Researcher: The target is a DUF2642 domain-containing protein: MDFGFMSNSVGKLIQVERGGPDKIKGKLLGIKGDHLAVETENGVVYVHTPHVKTISEPIVVEKQAENAEPAGVPAAPPVVLEADDFNSLIGQMEHKYVKINQGGPNALEGVVLLQREGVVTIVHKMKDYVHYPIYHIKTITWIINAMKQEEKKDDNKNAKNDNKKEDNK

The starting nanobody, numbered sequentially rather than by an antibody scheme, is: EVQLVESGGGLVQPGGSLRLSCAASGYTLSTSLVGWYRQAPGKGREFVAAISSDGRTLYADSVKGRFTISRDNSKNTVYLQMNSLRAEDTAVYYCAAFSRELGEFGYWGQGTQVTVSS

Modelled complex:
């Protein structure tokens, strides 16, 4: 499901779904042929577009569409993973702690161990191996629990310099 | 400072066995998800096995029945027993532990070479 016609809405607020546990409100960061990247308070949510029922664009056009720098804006831009399709995006989630779906009984958090043949395997609650068909994933988010990638990080001095952390901007 | 150190690699004939060890310092493996990955020349890193904090294990299909992951919490060490080794098992084997701070497998050892000569 390609939402490429919304390219002029990149950088603007959108809402995926009108309500319910799958609702996402945030800044549209990017559009690919089968997924979107949406910046939310809890991280960048990657939306698997075949599962999208609606996307809403607010009509209110204050003076937000320009390059203003209001106080209180988080200093660091979000880390956005780049992939040509959702299967490849899931492949980039290997080794990462993720949240699958937004809420409700089908929401799941865990560490991605591997992807093969359209199935991703995660460790849920450090106890269960969950095999999740990628076809059924509505959204995925990389969760960084100890850090929000902002300045409020005083207990993080491991893996600092000479590491090959790619997501460190 | 967290360090993971692998050992036990070497040269072995097809059908042989090796036991890899992953010893940790500065980090407690008993409360963490620990995995073994391997990388053959010119290939990406491939999942081999994992052990959760409560001892549950998962294996890649290519090694199931031949490899066994285990943990000795008194030694803060995770093991990979490799039996019935094949030429396709030749790789550098890496131990990895999950880091809550990074939200990923963020602690990796230096790797130990396993070579199965046919």
């Amino acid at each position: 499901m390609d939402f490429g016609f919304m390219s002029n809405s990149v950088g603007k607020l959108i809402q995926v779904e009108r309500g319910g546990p799958d609702k996402i409100k945030g800044k549209l960061l990017g559009i690919k042929g089968d997924h979107l990247a949406v910046e939310t308070e809890n991280g960048v949510v990657y939306v698997h577009t075949p599962h999208v029922k609606t996307i809403s664009e607010p009509i209110v056009v204050e003076k937000q569409a320009e390059n203003a720098e209001p106080a209180g804006v988080p200093a660091a831009p979000p880390v956005v993973l780049e992939a040509d399709d959702f299967n490849s995006l899931i492949g980039q989630m290997e080794h990462k702690y993720v949240k699958i779906n937004q809420g409700g009984p089908n929401a799941l958090e865990g560490v991605v161990l591997l992807q093969r043949e359209g199935v991703v395997t995660i460790v849920h609650k450090m106890k269960d191996y969950v095999h999740y068909p990628i076809y059924h994933i509505k959204t995925i988010t990389w969760i960084i629990n100890a850090m929000k990638q902002e300045e409020k990080k005083d207990d993080n001095k491991n893996a600092k310099n000479d590491n090959k952390k790619e997501d460190n901007k | 400072e967290v360090q993971l150190v692998e050992s036990g690699g070497g040269l072995v004939q097809p059908g042989g066995s090796l036991r890899l060890s992953c010893a940790a310092s500065g980090y407690t493996l008993s409360t963490s998800l620990v995995g073994w990955y391997r990388q053959a020349p010119g290939k990406g890193r491939e999942f081999v096995a994992a052990i959760s904090s409560d001892g549950r294990t998962l294996y890649a299909d290519s090694v199931k029945g031949r490899f066994t992951i285990s943990r000795d919490n008194s030694k803060n060490t995770v093991y990979l027993q490799m039996n019935s080794l094949r030429a396709e098992d030749t790789a550098v084997y890496y131990c990895a532990a999950f880091s809550r701070e990074l939200g990923e497998f963020g602690y990796w050892g230096q790797g130990t070479q396993v070579t199965v000569s046919s």

Modeller: Every structure and binding effect discussed here is a computational prediction, not a measurement.

Researcher: Binder Ser53, in CDR2, only grazes target Met126. Ser53Thr would impair recognition of the target. True?

Modeller: Not true; predicted recognition improves, and this mutant becomes the incumbent. Thr53 rests against Met126 and hydrogen-bonds to its backbone through both side chain and main chain. The added methyl group probably supplies packing while helping to orient the hydroxyl.

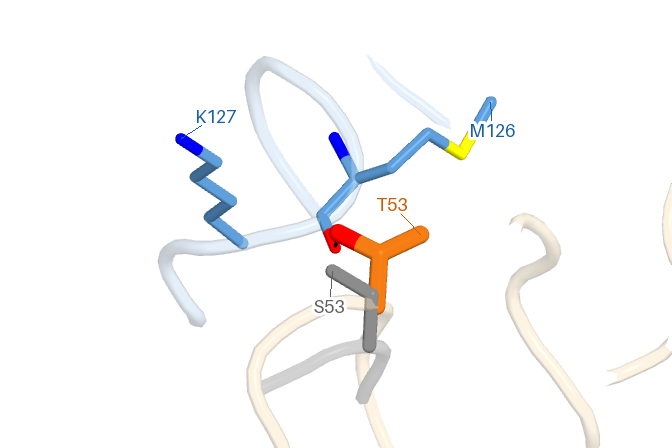
Ser53Thr beside target Met126 and Lys127, with the old side chain gray, the new one orange and target residues blue. These views use one predicted model apiece and draw its polar contacts as dashes; the discussion ignores those that don't recur across predictions.

Researcher: In CDR2, Arg56 forms a salt bridge with target Asp128 and a backbone hydrogen bond to target Tyr129, which binder Leu58 leans on. Does Arg56Lys with Leu58Arg keep, gain or lose binding?

Modeller: It is expected to lose binding. No reliable pose emerges. Lysine's shorter reach or the loss of leucine's nonpolar surface could be responsible, but the two mutations cannot be separated.

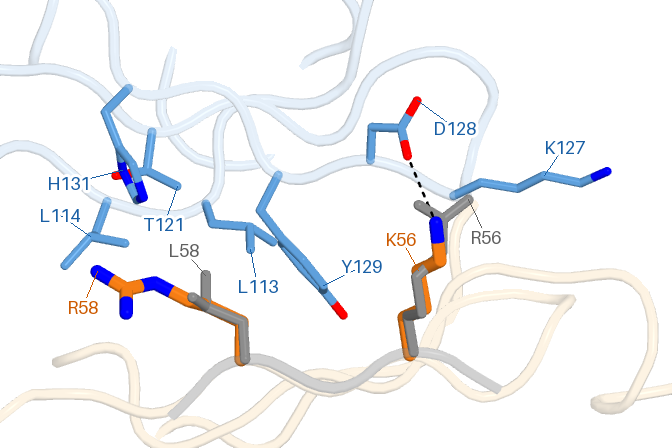
Arg56Lys and Leu58Arg near target Leu113, Leu114, Asp128 and Tyr129.

Researcher: Assess whether Arg56Trp alone, replacing the partner of target Asp128, damages binding.

Modeller: It does; predicted binding suffers, and the binder's placement is uncertain. Tryptophan cannot form the salt bridge, and its large ring apparently offers no adequate substitute.

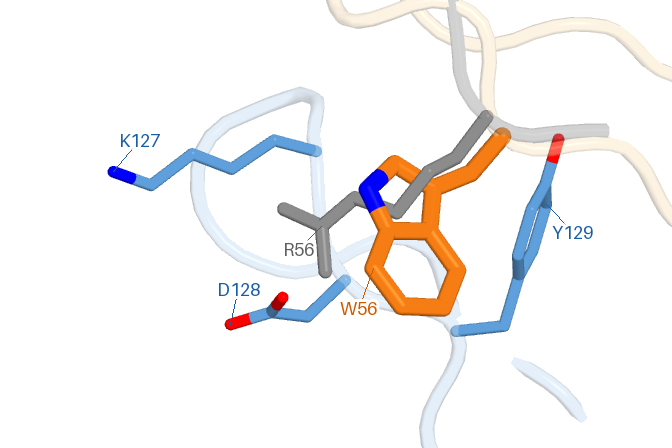
Arg56Trp with target Lys127, Asp128 and Tyr129.

Researcher: Ser52 in CDR2 touches target Lys127, and its backbone hydrogen-bonds to target Tyr129. True or false: Ser52Leu would outperform the incumbent.

Modeller: False, it is predicted to underperform. Leu52 reaches target Val123, Lys127, Asp128 and Tyr129. Binder Leu58 gains a backbone hydrogen bond to Tyr129, while binder Asp54 loses contact with Lys127. Despite touching more residues, leucine may be too large for the loop to sit comfortably.

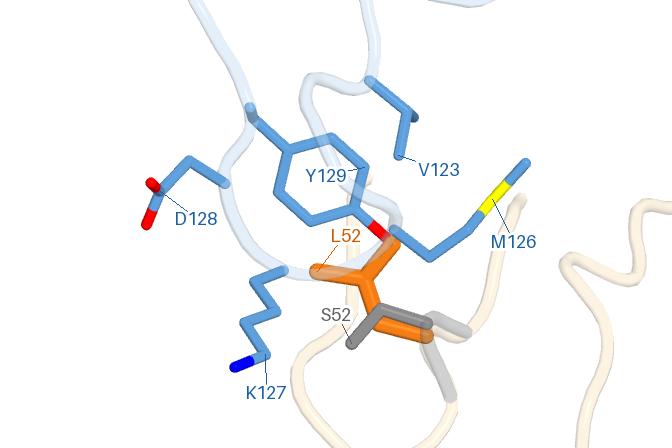
Ser52Leu among target Val123, Met126, Lys127, Asp128 and Tyr129.

Researcher: Arg56Tyr puts a phenol in place of the charge that pairs with target Asp128. Is this mutant a stronger binder?

Modeller: No, it is modelled as weaker, with no dependable pose. Taken with the other replacements here, that suggests the site prefers arginine's long, positively charged side chain.

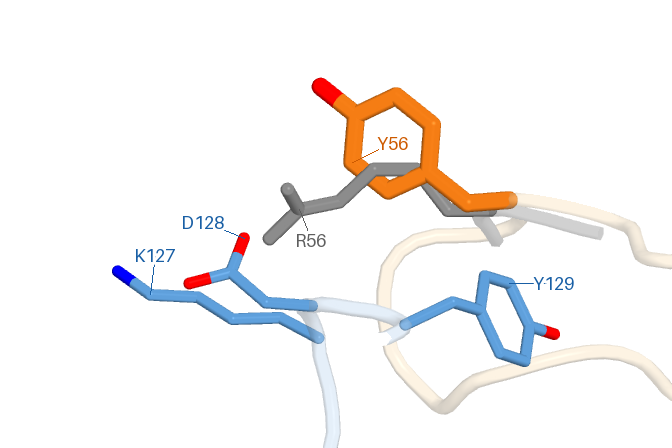
Arg56Tyr with target Lys127, Asp128 and Tyr129.

Researcher: Glu104 in CDR3 lies against target Lys96 and forms a salt bridge with it. Evaluate Glu104Phe against the incumbent.

Modeller: It is predicted to underperform by a wide margin. The complex is too uncertain to assign contacts, though a rigid ring may be hard to fit where CDR3 meets the target.

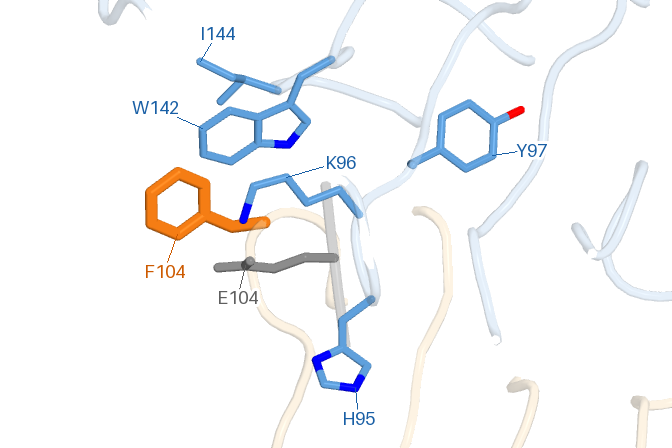
Glu104Phe, laid onto the incumbent's pose, near target His95, Lys96, Tyr97 and Trp142.

Researcher: Glu101Met changes a CDR3 residue with no steady target contact, and Glu104Trp replaces the partner of target Lys96. Together they would impair recognition. True?

Modeller: True, predicted recognition is severely impaired, and no convincing pose appears. Another aromatic ring at 104 is a plausible cause, although Glu101Met may contribute.

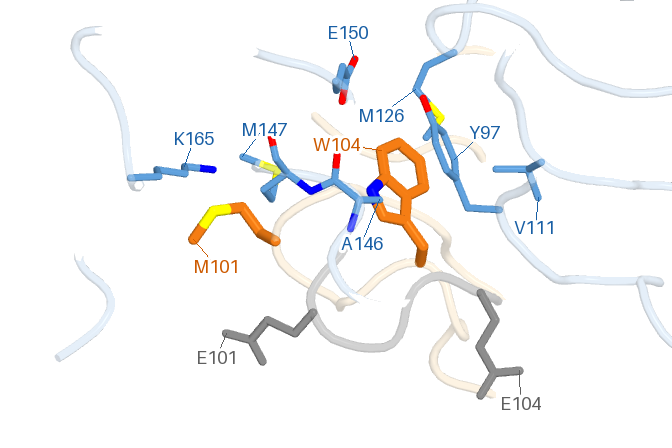
Glu101Met and Glu104Trp, laid onto the incumbent's pose, with target Tyr97, Val111, Met126 and Met147.

Researcher: Binder Thr53 holds target Met126, and binder Glu104 pairs with target Lys96. Should Thr53Asn with Glu104Arg keep, gain or lose binding?

Modeller: The prediction is a loss, without a trustworthy pose. Asparagine may give up threonine's fit, and arginine would bring bulk and positive charge near a lysine. Either could matter.

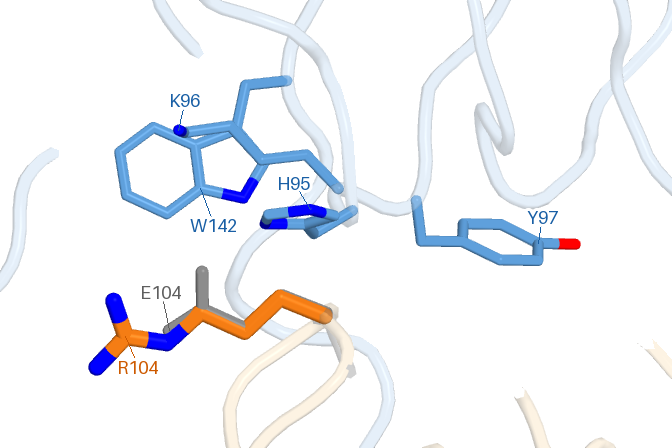
Glu104Arg near target His95, Lys96, Tyr97 and Trp142.

Researcher: Binder Ser52 contacts target Lys127 and Tyr129, while Arg100 in CDR3 shares a backbone hydrogen bond with target Ala146. Assess whether Ser52Thr with Arg100Glu damages binding.

Modeller: It doesn't; computed binding improves, and both mutations join the incumbent. Thr52 nestles against Lys127 and Tyr129, while Glu100 has no steady contact. Binder Asp54 loses its packing against Lys127, and binder Glu104 its salt bridge to target Lys96, so that bridge seems dispensable. Threonine may fill a small space well, but neither mutation can take sole credit.

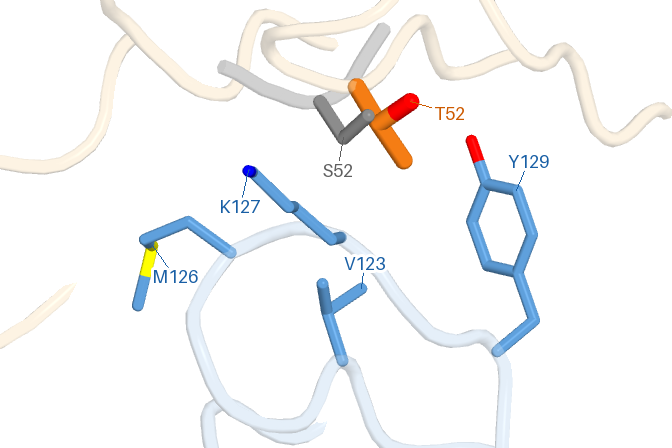
Ser52Thr among target Val123, Met126, Lys127 and Tyr129.

Researcher: Binder Thr52 now meets target Lys127 and Tyr129, and binder Asp54 just brushes Lys127. True or false: Thr52Ile with Asp54Tyr would outperform the incumbent.

Modeller: False, it is predicted to fall far short. Ile52 adds contacts with target Val123 and Met126, binder Leu33 reaches target Leu113, and Tyr54 hardly meets Lys127. These contacts don't explain the drop. Position 52 may prefer a small hydroxyl-bearing residue, though Asp54Tyr could also be costly.

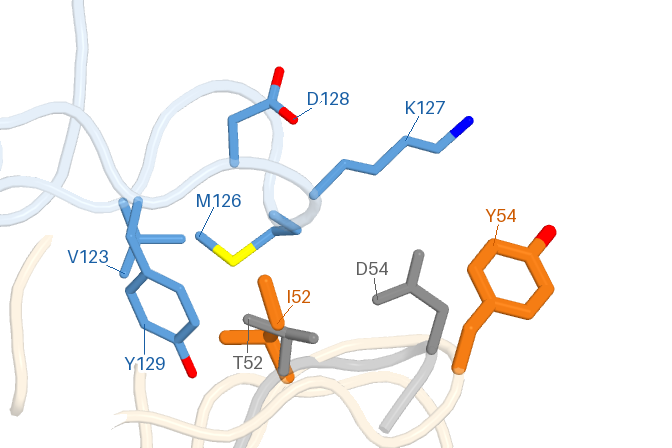
Thr52Ile and Asp54Tyr with target Val123, Met126, Lys127 and Tyr129.

Researcher: Thr31 in CDR1 makes no lasting contact with the target. Is Thr31Ser a stronger binder?

Modeller: No, it is expected to bind about as well, so the incumbent keeps Thr31. Serine also stays clear of the target, though binder Asp54 regains contact with target Lys127. A methyl group outside the interface probably matters little.

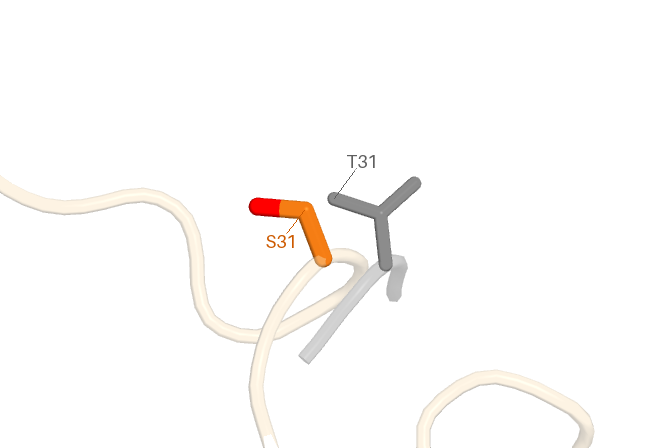
Thr31Ser, with no target residue close enough to be drawn.

Researcher: Binder Glu100 also lacks a steady partner on the target. Evaluate Glu100Ile against the incumbent.

Modeller: It is predicted to underperform. Ile100 finds no partner either, so the contacts leave this loss unexplained.

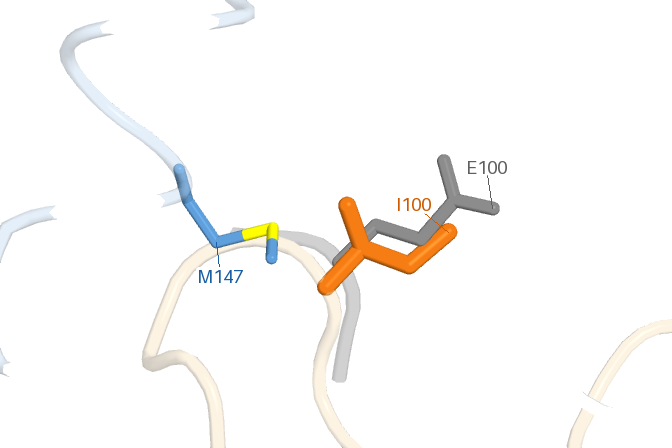
Glu100Ile with target Met147.

Researcher: Thr57 in CDR2 only skims target Tyr129. Thr57Trp would impair recognition. True?

Modeller: True, modelled recognition is impaired. Trp57 has the same marginal contact, which offers no explanation. Perhaps the beta-branched threonine better supports the backbone between binder Arg56 and Leu58.

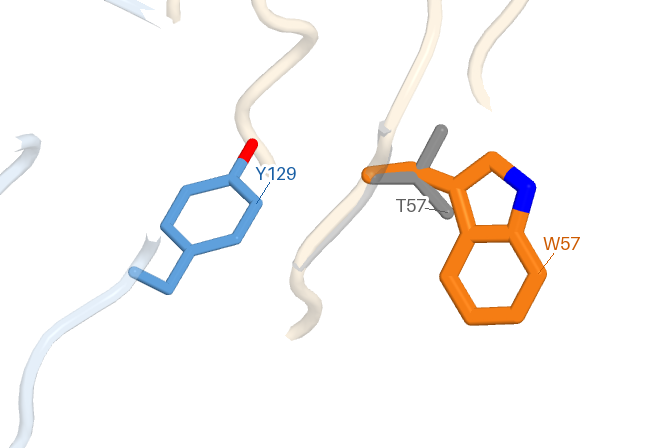
Thr57Trp beside target Tyr129, with the old binder laid onto the new pose.

Researcher: Phe98 in CDR3 sits against target Tyr97, Val111 and Met126. Does Phe98Leu keep, gain or lose binding?

Modeller: It is expected to lose a great deal, and no pose is well supported. Leucine is hydrophobic too, but probably lacks the broad, flat surface needed to span this patch.

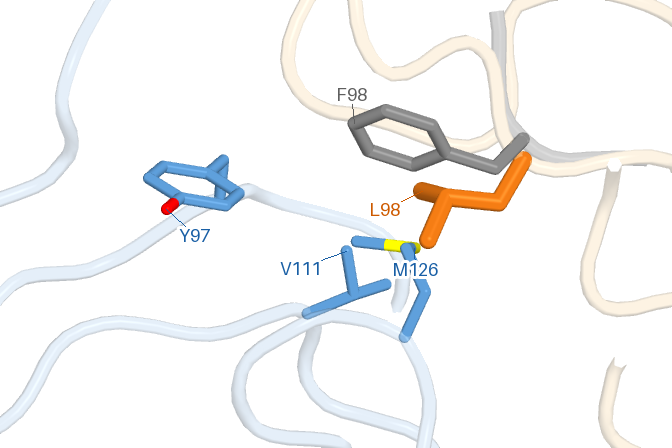
Phe98Leu, laid onto the incumbent's pose, with target Tyr97, Val111 and Met126.

Researcher: Binder Glu104 now only brushes target His95, Lys96, Tyr97 and Trp142. Assess whether Glu104Gly damages binding.

Modeller: It doesn't; predicted binding improves, and Gly104 enters the incumbent. Glycine itself makes only glancing contacts. Elsewhere, binder Ala50 gains packing against target Leu113, binder Thr53 does so against target Met126, and binder Glu100 forms a backbone hydrogen bond with target Asn145. Glycine's small size and flexibility may let the whole binder settle more closely.

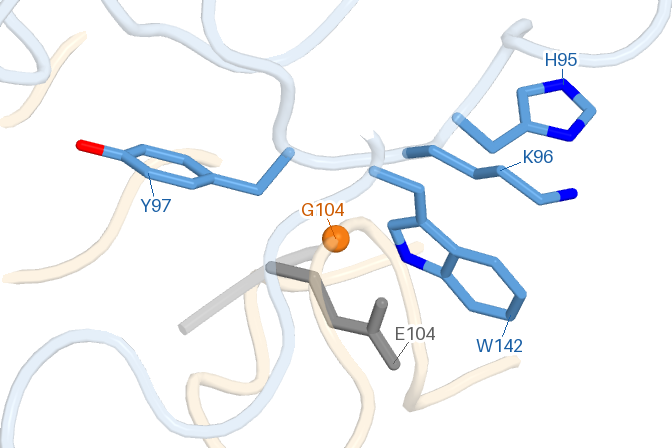
Glu104Gly near target His95, Lys96, Tyr97 and Trp142.

Researcher: That glycine lies lightly along target His95, Lys96 and Tyr97. True or false: Gly104Asp would outperform the incumbent.

Modeller: False, it is predicted to underperform badly. Asp104 presses against Lys96, but binder Glu100 loses its backbone bond to target Asn145, along with the incumbent's hydrogen bond and packing at target Met147. A carboxylate so close to the backbone may reshape CDR3, outweighing any attraction to the lysine.

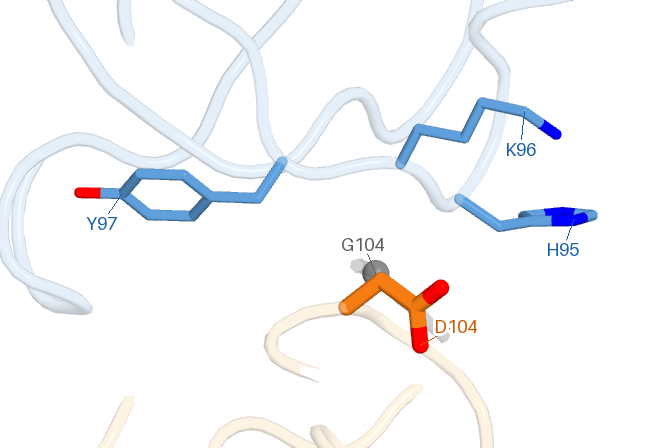
Gly104Asp beside target His95, Lys96 and Tyr97.

Researcher: Binder Phe98 covers target Tyr97, Val111 and Met126. Phe105, also in CDR3, covers target His95, Val111 and Leu113 and bonds backbone to backbone with His95. Is Phe98Trp with Phe105Glu a stronger binder?

Modeller: No, it is computed to be weaker. Trp98 trades Tyr97 for packing and a hydrogen bond at His95, while Glu105 rests only against target Trp142. Binder Gly104 gains a backbone bond with Tyr97, but binder Glu100 lets go of target Asn145 and Met147. Removing a ring from a hydrophobic patch is a likely cost, though neither mutation is isolated.

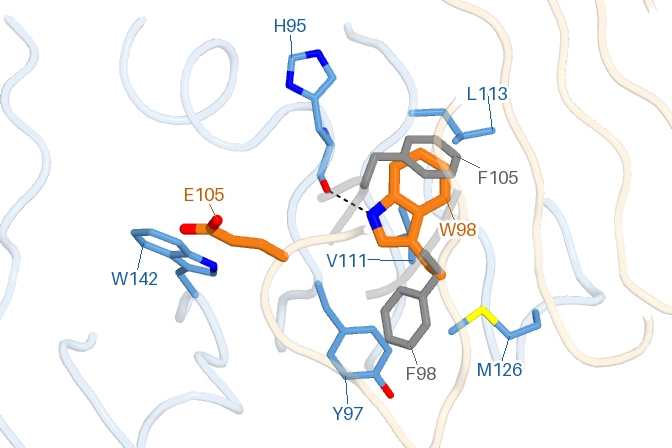
Phe98Trp and Phe105Glu with target His95, Tyr97, Val111, Leu113, Met126 and Trp142.

Researcher: In CDR3, Glu101 grazes target Ile144 and Asn145, and the backbone of Gly103 hydrogen-bonds to target Tyr97 and Trp142. Evaluate Glu101Tyr with Gly103Lys.

Modeller: The mutant is expected to underperform the incumbent. Tyr101 makes a backbone hydrogen bond to Asn145, and Lys103 lies against Tyr97 and Asn145. However, glycine's hydrogen bonds disappear, as do binder Glu100's contacts with target Asn145 and Met147. A side chain at 103 may displace the loop, although Tyr101 could share the blame.

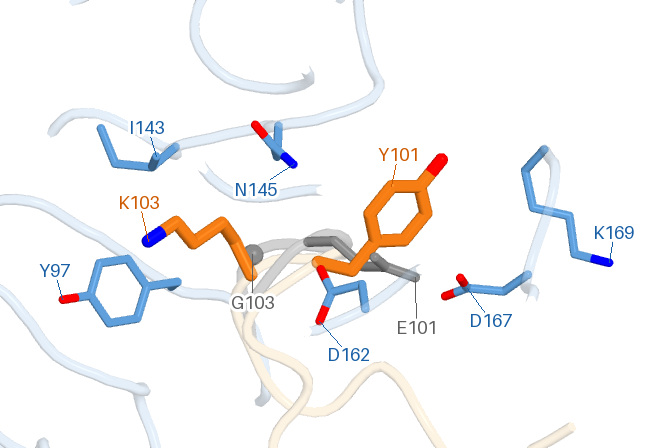
Glu101Tyr and Gly103Lys near target Tyr97, Ile143 and Asn145, with the old binder laid onto the new pose.

Researcher: Which design is best overall?

Modeller: The one carrying Ser52Thr, Ser53Thr, Arg100Glu and Glu104Gly. It is predicted to bind far better than the start, with a confidently modelled interface. Its sequence is: EVQLVESGGGLVQPGGSLRLSCAASGYTLSTSLVGWYRQAPGKGREFVAAITTDGRTLYADSVKGRFTISRDNSKNTVYLQMNSLRAEDTAVYYCAAFSEELGGFGYWGQGTQVTVSS

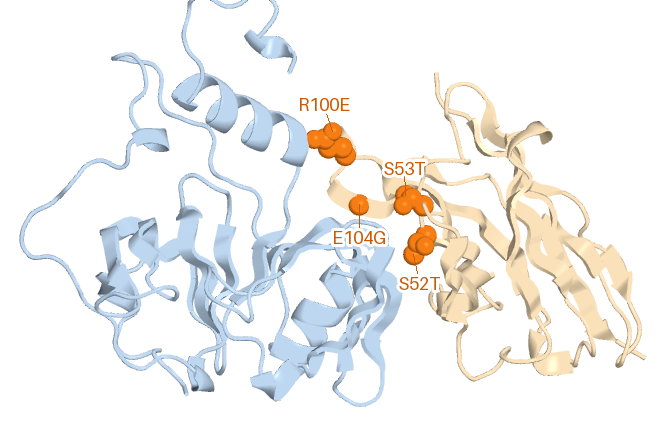
The final complex, with the target pale blue, the binder pale orange and side chains that differ from the start as orange spheres.

Researcher: What does this target want from a binder?

Modeller: The predictions favor a hydrophobic center flanked by backbone hydrogen bonds. Binder Phe98 and Phe105 spread aromatic rings over target His95, Tyr97, Val111, Leu113 and Met126. Binder Leu33, Tyr37, Phe47, Ala50 and Trp108 add packing, though no mutant tests them.

Along target Met126 to Tyr129, they favor compact threonines at binder positions 52 and 53, Arg56 opposite target Asp128, and retaining binder Thr57 and Leu58. In CDR3, they favor glycines at 103 and 104, which probably let the backbone approach closely, and Glu100, which reaches target Asn145 to Met147.

They disfavor larger aliphatic residues at binder position 52, aromatics at 56, shrinking Phe98 to leucine, and aromatics or aspartate at 104. Extra contacts alone are a poor guide: several mutants gain them yet have weaker predicted binding, while removing a side chain at 104 improves it.